# A minibinder against nicotinamide-nucleotide amidase

The binder covers a surface of nicotinamide-nucleotide amidase, from Pseudomonadota, where helices meet loops. Leucines lie among exposed backbone groups, with charged side chains nearby. The binder has 75 residues and faces this surface with its second and third helices.

Target sequence: MTVELISLAERLGEKMRSEGSHLVTAESCTGGWIAQIITAVPGSSQWYDRGFITYTNDSKHELLGVRNETLREHGAVSEETVLQMAEGALLQSPAKYSVAVSGIAGPDGGTAAKPVGTVFLAWGVMQQTTRIERKLFHGNRDEIRQAAVVAALEGLISLVNMT

Starting binder sequence: MTVKEIIEEAIDAVDEMLEEVEDRPGSEELLNRLRYIQFRLRELRDDVDDDDEDALEWLEFIMRRAIRLFRRFFQ

Structure prediction before any mutation:
Amino acid sequence: MTVELISLAERLGEKMRSEGSHLVTAESCTGGWIAQIITAVPGSSQWYDRGFITYTNDSKHELLGVRNETLREHGAVSEETVLQMAEGALLQSPAKYSVAVSGIAGPDGGTAAKPVGTVFLAWGVMQQTTRIERKLFHGNRDEIRQAAVVAALEGLISLVNMT
Amino acid sequence: MTVKEIIEEAIDAVDEMLEEVEDRPGSEELLNRLRYIQFRLRELRDDVDDDDEDALEWLEFIMRRAIRLFRRFFQ
């Protein structure tokens, strides 16, 4: 599994280096796992700029500019929040691309509308509309978090091909 | 001043930054970033209510970034 994650990060790095662009990450439920996989790739400092681990509502607001109104009205696990995380990360970095992840890894915290395994992802590109996906992953806490890492990296690989 | 009026002053400040650097060598990346900041400011202006204290905190957040970028260009 880690070998597969590293392979995704290597593929992403090849595309980012070929374009001469940089990436920023904004992580909540994944706890820095996206950044960890990226930085396991030798030479990733040539294309990976920084990562934000915004595990609390206050940190999302303070570091990435997620609005308190958004957190009150939609919650931390929402399209609106992850959109603002991705765009805030772009604003706070020299990166062209961002990925943001917020979700319910469990085992607790799910609701009927947003069960355990609900994860929102956003992929930002400077001066372009941010792409958002809602996913429902299955498994235990680590399996959900790992699936979110895979989805984040795959979405970036697809995004860099299209720009 | 209303929150919208404060945001409009910030947009104007970014316009002044853009004008200062637009013909300088090596300004392309800074121009792109300042234009993006201005785009986000216009979105905020269009969405904000008069008493939105959150909007003012966000405004400070983004303008601090714009000022830092501008200052670094001339250092």
């Amino acid at each position: 599994m880690t070998v597969e994650l590293i392979s995704l990060a290597e593929r992403l790095g090849e595309k980012m280096r070929s374009e001469g662009s940089h990436l920023v990450t904004a992580e909540s439920c994944t706890g820095g796992w996206i950044a960890q996989i990226i930085t396991a790739v030798p030479g990733s400092s040539q294309w990976y700029d920084r990562g934000f681990i915004t595990y609390t509502n206050d940190s999302k607001h303070e570091l990435l500019g997620v609005r308190n109104e958004t957190l009150r009205e939609h919650g931390a696990v929402s399209e609106e929040t992850v959109l603002q995380m991705a765009e805030g990360a772009l604003l706070q970095s020299p990166a062209k691309y961002s990925v943001a992840v917020s979700g319910i890894a469990g085992p607790d915290g799910g609701t009927a509308a947003k069960p355990v395994g609900t994860v929102f992802l956003a992929w930002g590109v400077m001066q372009q509309t941010t792409r958002i996906e809602r996913k429902l992953f299955h498994g235990n806490r680590d399996e959900i978090r790992q699936a979110a890492v895979v989805a984040a990296l795959e979405g970036l690989i697809s995004l860099v091909n299209m720009t | 001043m209303t929150v919208k009026e404060i945001i409009e002053e910030a947009i104007d400040a970014v316009d002044e930054m853009l004008e200062e650097v637009e013909d300088r060598p090596g300004s392309e990346e800074l121009l792109n970033r300042l234009r993006y900041i201005q785009f986000r400011l216009r979105e905020l202006r269009d969405d904000v209510d008069d008493d939105d204290e959150d909007a003012l905190e966000w405004l400070e957040f983004i303008m601090r970034r714009a000022i830092r970028l501008f200052r670094r260009f001339f250092q």

Every structure and every change in binding here comes from computation, and none from measurement. Each mutant is compared with the reference, the best design so far, which at first is the starting binder.

## Helix 1 and the target's proline loop

With E9→A, does the binder become less sticky toward the target? No, it is predicted to be about equally sticky. Position 9 lies on helix 1, where neither glutamate nor alanine keeps a lasting contact with the target. The reference is unchanged.

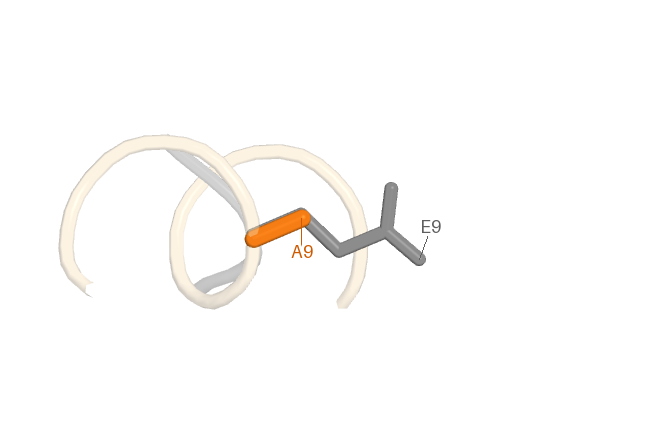
The binder's E9→A substitution, old side chain in gray and new in orange, with no target residue near enough to appear in blue. Each close-up shows one of several predicted models, with close polar atoms joined by dashes; a bond that most other predictions lack is treated as absent in the text.

Does E29→R affect how the binder binds? In the prediction, it doesn't appear to. The glutamate, on helix 2, only grazes the target's P94, and arginine finds no steady partner. Reversing the charge here seems to matter little, and E29 stays.

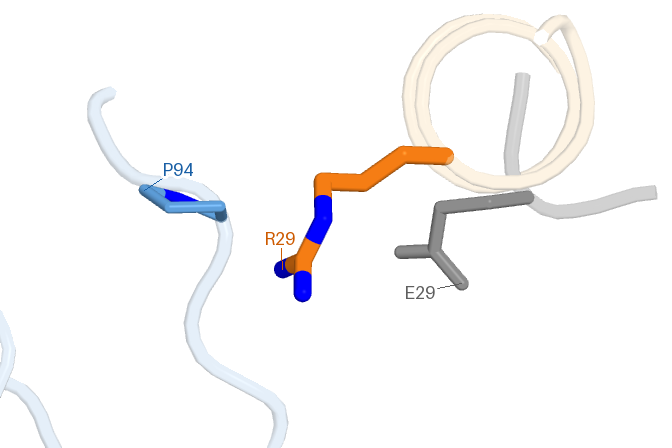
The binder's E29→R substitution with the target's P94.

Does the R33→Q mutant bind less or more avidly than the reference? More avidly, by prediction. The arginine, on helix 2, rests against the target's P94 and hydrogen-bonds to the backbone of S93, P94 and A95. Glutamine keeps the packing and only the bond to S93. Elsewhere, binder E29 settles against target P94, while binder D52 loses its salt bridge to target R67.

A shorter, neutral side chain may fit this loop at less cost, since it has no charge to draw out of water. Q33 is carried forward.

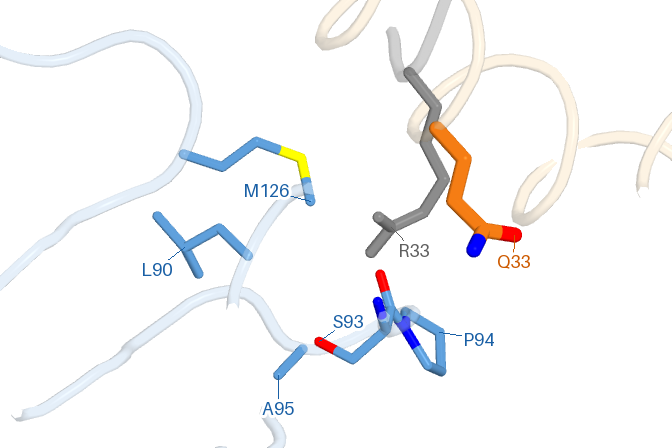
The binder's R33→Q substitution with the target's S93, P94 and A95.

## Helix 3 and the surface opposite it

Does W58→H leave the binder less sticky? No, it is predicted to become far stickier. In the reference, this helix 3 tryptophan leans on the target's L91. Histidine instead lies against the target's G65 and R67 and hydrogen-bonds to the G65 backbone, while binder F61 takes up contact with target L91.

The smaller, polar ring probably suits the exposed loop and may leave F61 more room. The gain comes even though binder Q33 loses its bond to target S93 and binder R40 leaves target L91. H58 joins the reference.

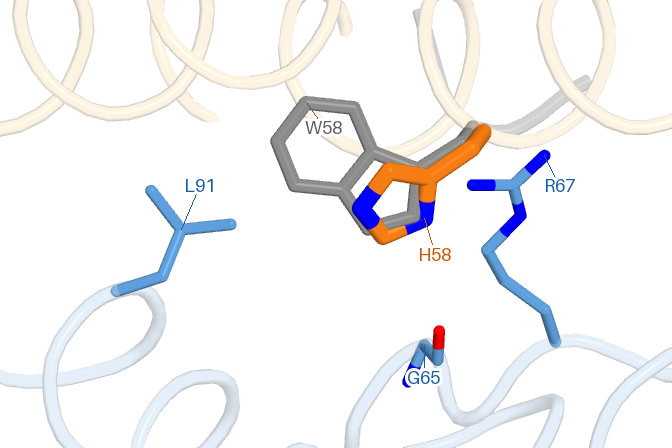
The binder's W58→H substitution with the target's G65, R67 and L91.

Does R65→A make a difference to binding? It seems to: predicted binding weakens. Although the arginine sits near the target's like-charged R50, it hydrogen-bonds to the backbone of target L91 and lies against Q92. Alanine scarcely reaches either, and binder I62 also loses touch with L91. New polar contacts elsewhere, including one from binder R68 to target Q92, apparently fail to compensate. R65 stays.

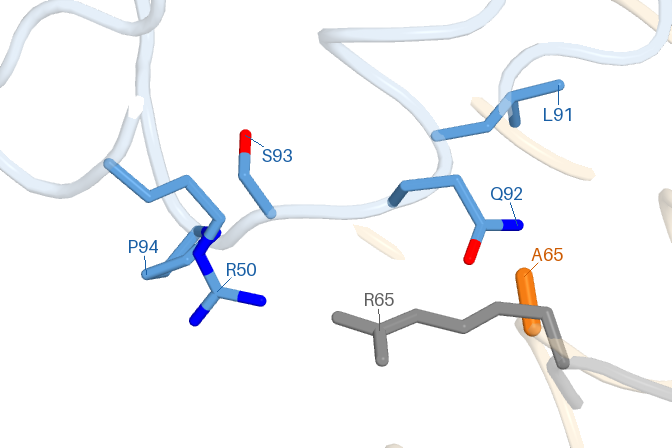
The binder's R65→A substitution with the target's R50, L91 and Q92.

Would you expect the I62→E mutant to bind less or more avidly? Far less avidly, according to the computation. Isoleucine nestles against the target's L91, one hydrophobic side chain meeting another. The mutant cannot be placed reliably on the target, so its contacts are unknown, but burying a charge beside leucine is a plausible cause. I62 is retained.

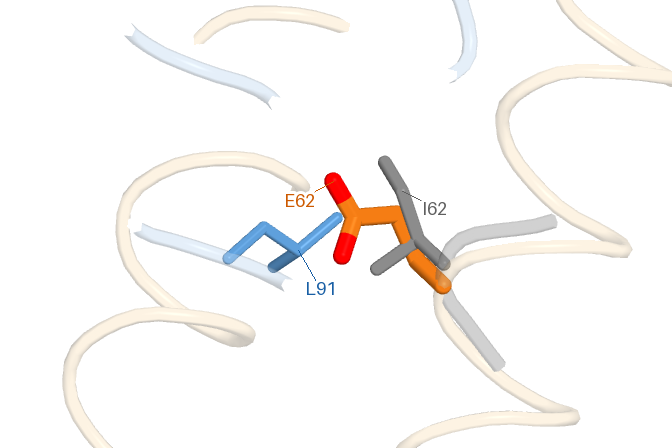
The binder's I62→E substitution, laid onto the reference's pose, with the target's L91.

Is the binder less sticky with D54→H? Yes, it is modelled as less sticky. The aspartate forms a salt bridge with the target's R67, despite lying near the negative E69. Histidine touches E69 but gives up R67. Along the same helix, binder E57 stops packing against target H61, and binder H58 loses its hold on target G65. The salt bridge may therefore steady this whole stretch, and D54 remains.

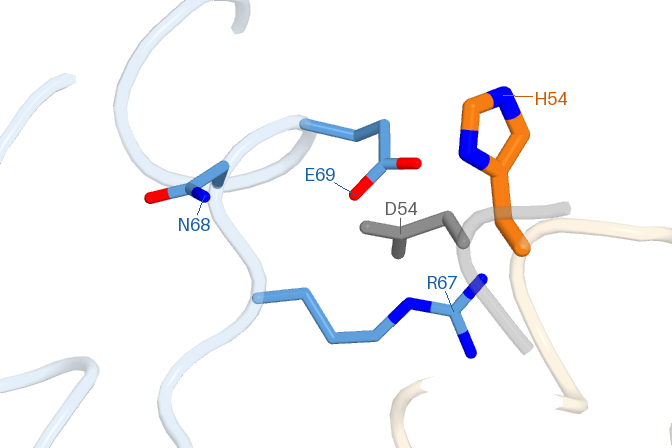
The binder's D54→H substitution with the target's R67, N68 and E69.

Does I67→Y alter binding? The prediction suggests not. This binder position is also on helix 3, but neither isoleucine nor the larger tyrosine engages the target consistently. The reference keeps I67.

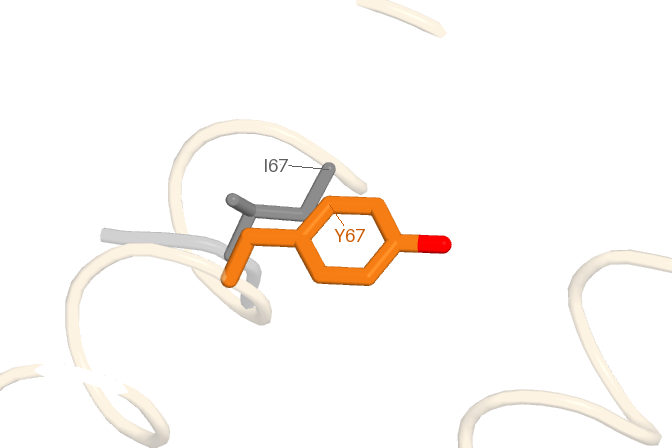
The binder's I67→Y substitution, with no target residue close enough to show.

Is the R65→Y mutant a less or more avid binder than the reference? It is predicted to be far less avid. Tyrosine lies against the target's L91, Q92 and S93 but lacks arginine's hydrogen bond to the L91 backbone. Binder F39 also parts from target Q127. Aromatic packing seems a poor replacement for that bond, though the contacts do not explain why the loss is so large. R65 stays.

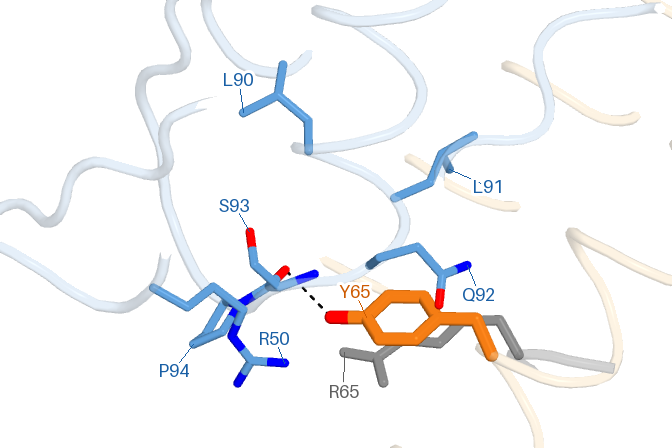
The binder's R65→Y substitution with the target's R50, L91, Q92 and S93.

## The target's loops at R67 and Q127

Does A55→G make the binder less sticky? No, its computed stickiness is about the same. Alanine and glycine on helix 3 both just brush the target's R67. Binder Q33 regains its bond to the backbone of target S93 without evident benefit, and the substitution is set aside.

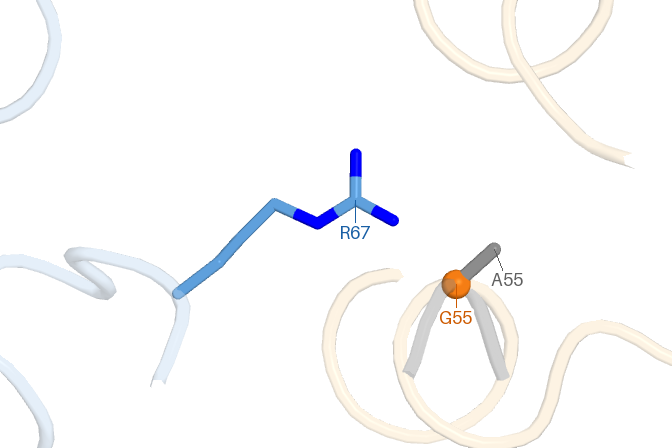
The binder's A55→G substitution with the target's R67.

Has R35→Y any effect on binding? None is apparent in the prediction. At this helix 2 position, arginine and tyrosine alike only skim the target's Q127. The bond from binder Q33 to target S93 appears here too, but the reference is unchanged.

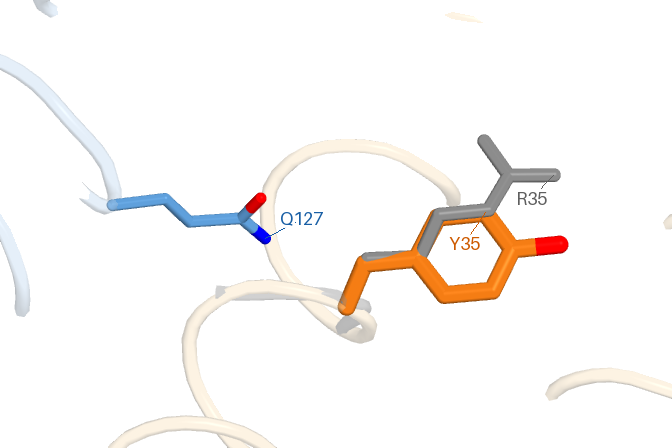
The binder's R35→Y substitution with the target's Q127.

With A55→M, is binding less or more avid? About equally avid, as modelled. Despite its length, methionine makes the same glancing contact with target R67 as alanine. A salt bridge forms between binder D47 and target R67 with no clear gain, so A55 stays.

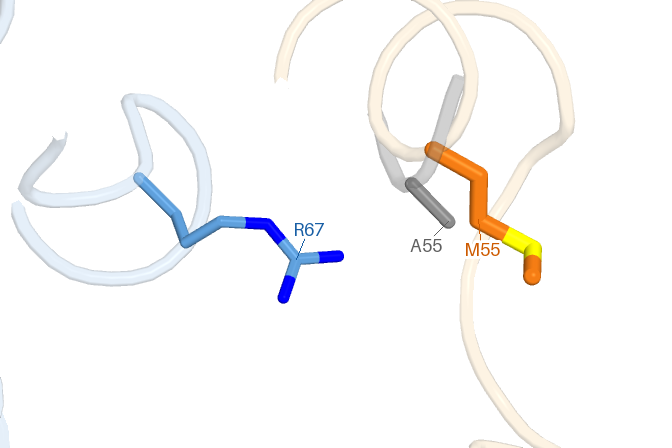
The binder's A55→M substitution with the target's R67.

## The target's leucine patch and its borders

Does the binder lose stickiness with F61→T? Yes, it is predicted to be far less sticky. From helix 3, the phenylalanine spans the target's L63, L64, G65, L91 and Q92. The threonine mutant yields no trustworthy bound arrangement to inspect. A small, polar side chain probably cannot cover this broad, largely hydrophobic surface, and F61 is kept.

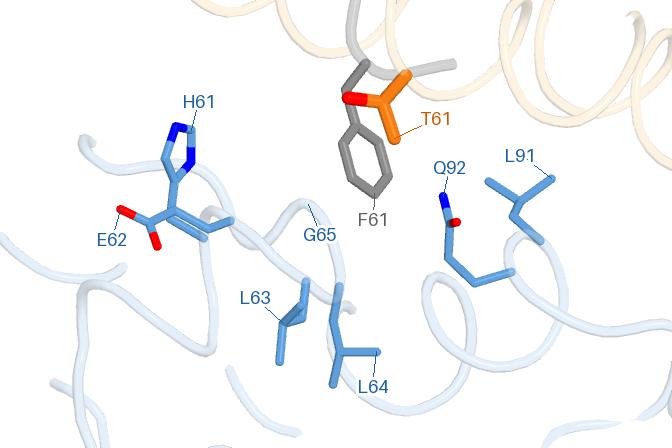
The binder's F61→T substitution with the target's L63, L64, G65, L91 and Q92.

Does Q33→V change how the binder holds the target? It seems to: predicted binding weakens sharply. Glutamine rests on the target's P94, whereas valine only grazes S93. Binder H58 also stops packing against target G65, and added packing by binder R40, F61 and R65 does not offset the losses.

Both arginine and glutamine reach the proline and can bond to its loop. Valine may simply be too short and nonpolar, and its branched shape is less comfortable in a helix. Q33 stays.

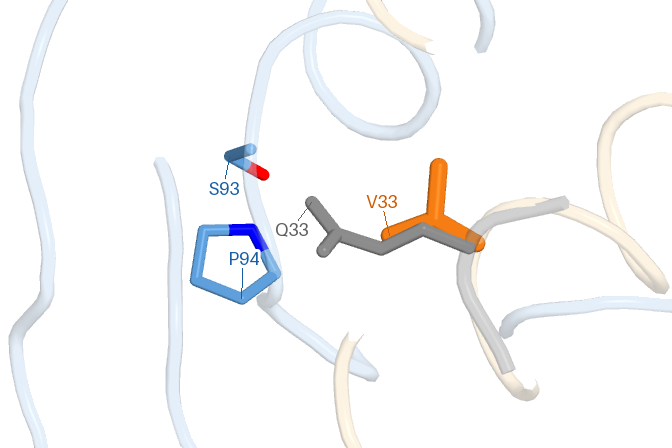
The binder's Q33→V substitution with the target's S93 and P94.

Will the R40→L mutant bind less or more avidly than the reference? More avidly, the computation indicates. The arginine, on helix 2, forms a salt bridge with the target's E87. Leucine gives up that pairing but lies against both E87 and L91. Binder I37 and R65 also close in on target L91, and binder D47 pairs with target R67.

Enclosing the target's leucine is probably worth more than a salt bridge that must compete with water. L40 is carried forward.

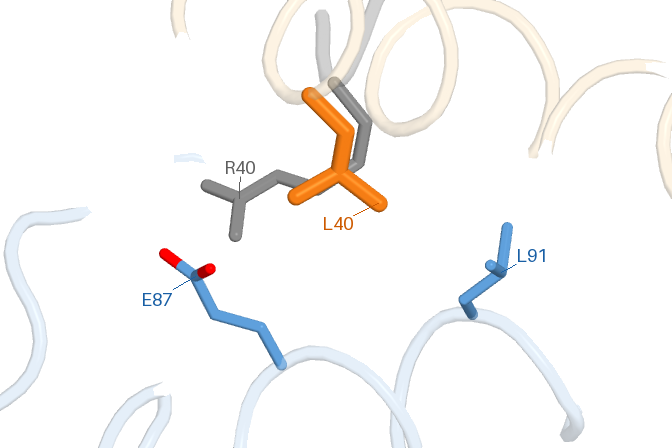
The binder's R40→L substitution with the target's E87 and L91.

Is the H58→Y mutant less sticky than this reference? No, it is predicted to be about as sticky. Tyrosine keeps histidine's contacts with the target's G65 and R67 but lacks the backbone hydrogen bond. This suggests that lying against the loop, which tryptophan does not do in the design where it is replaced, matters more than the bond itself. H58 remains.

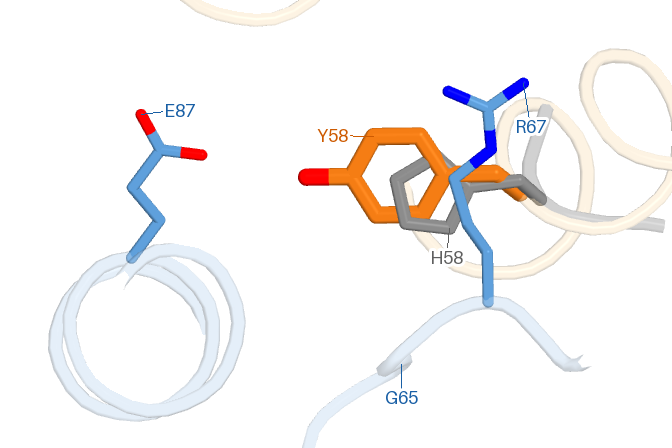
The binder's H58→Y substitution with the target's G65, R67 and E87.

Does R65→K influence binding? It seems to: modelled binding weakens. Lysine keeps the positive charge and touches the target's L91, but loses the bond to its backbone and the contact with Q92. A new bond from the backbone of binder N32 to target Q127 does not make up the difference.

Alanine, tyrosine and lysine all lack the bond to L91, which points to arginine's reach and bonding geometry as the useful features. R65 is retained.

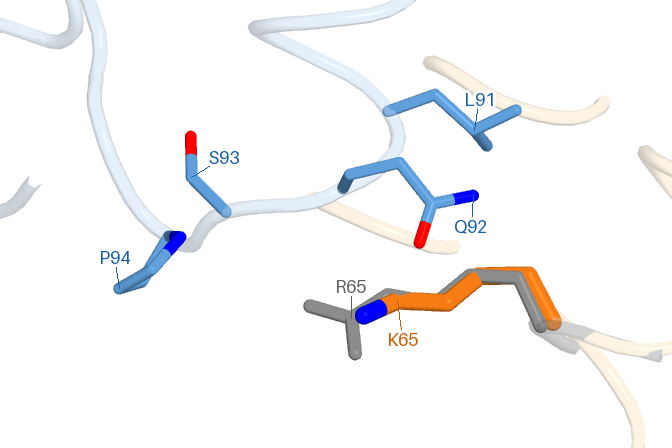
The binder's R65→K substitution with the target's L91, Q92, S93 and P94.

## The whole interface

The best design overall carries R33→Q, W58→H and R40→L. It is predicted to bind far better than the starting binder, and its interface is modelled with confidence.

Final binder sequence: MTVKEIIEEAIDAVDEMLEEVEDRPGSEELLNQLRYIQFLLRELRDDVDDDDEDALEHLEFIMRRAIRLFRRFFQ

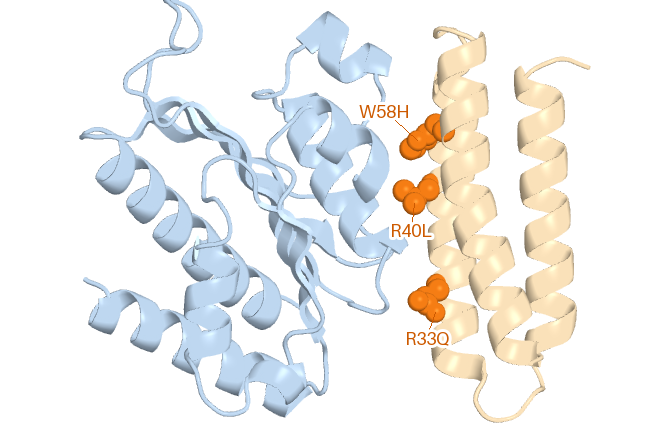
The final complex, with the target in pale blue, the binder in pale orange, and the side chains from R33→Q, R40→L and W58→H as orange spheres.

The predictions favor a hydrophobic cluster around the target's L91: a large aromatic ring at binder position 61 and aliphatic side chains at 40 and 62. Binder Y36 and I37 also belong to this cluster, though neither is tested by substitution.

Around it, they favor binder side chains that reach the target's backbone and loops. These are arginine at 65 for the L91 backbone, glutamine at 33 for S93 and P94, histidine or tyrosine at 58 for G65 and R67, and aspartate at 54 to pair with R67. Binder positions 9, 29, 35, 55 and 67 tolerate the substitutions tried.

The predictions argue against a negative charge at binder position 62, a small polar residue at 61, valine at 33, tryptophan at 58, histidine at 54, and replacing R65. Arginine is best judged site by site, since it is favored at 65 while neutral side chains that fit the surface are expected to do better at 33 and 40.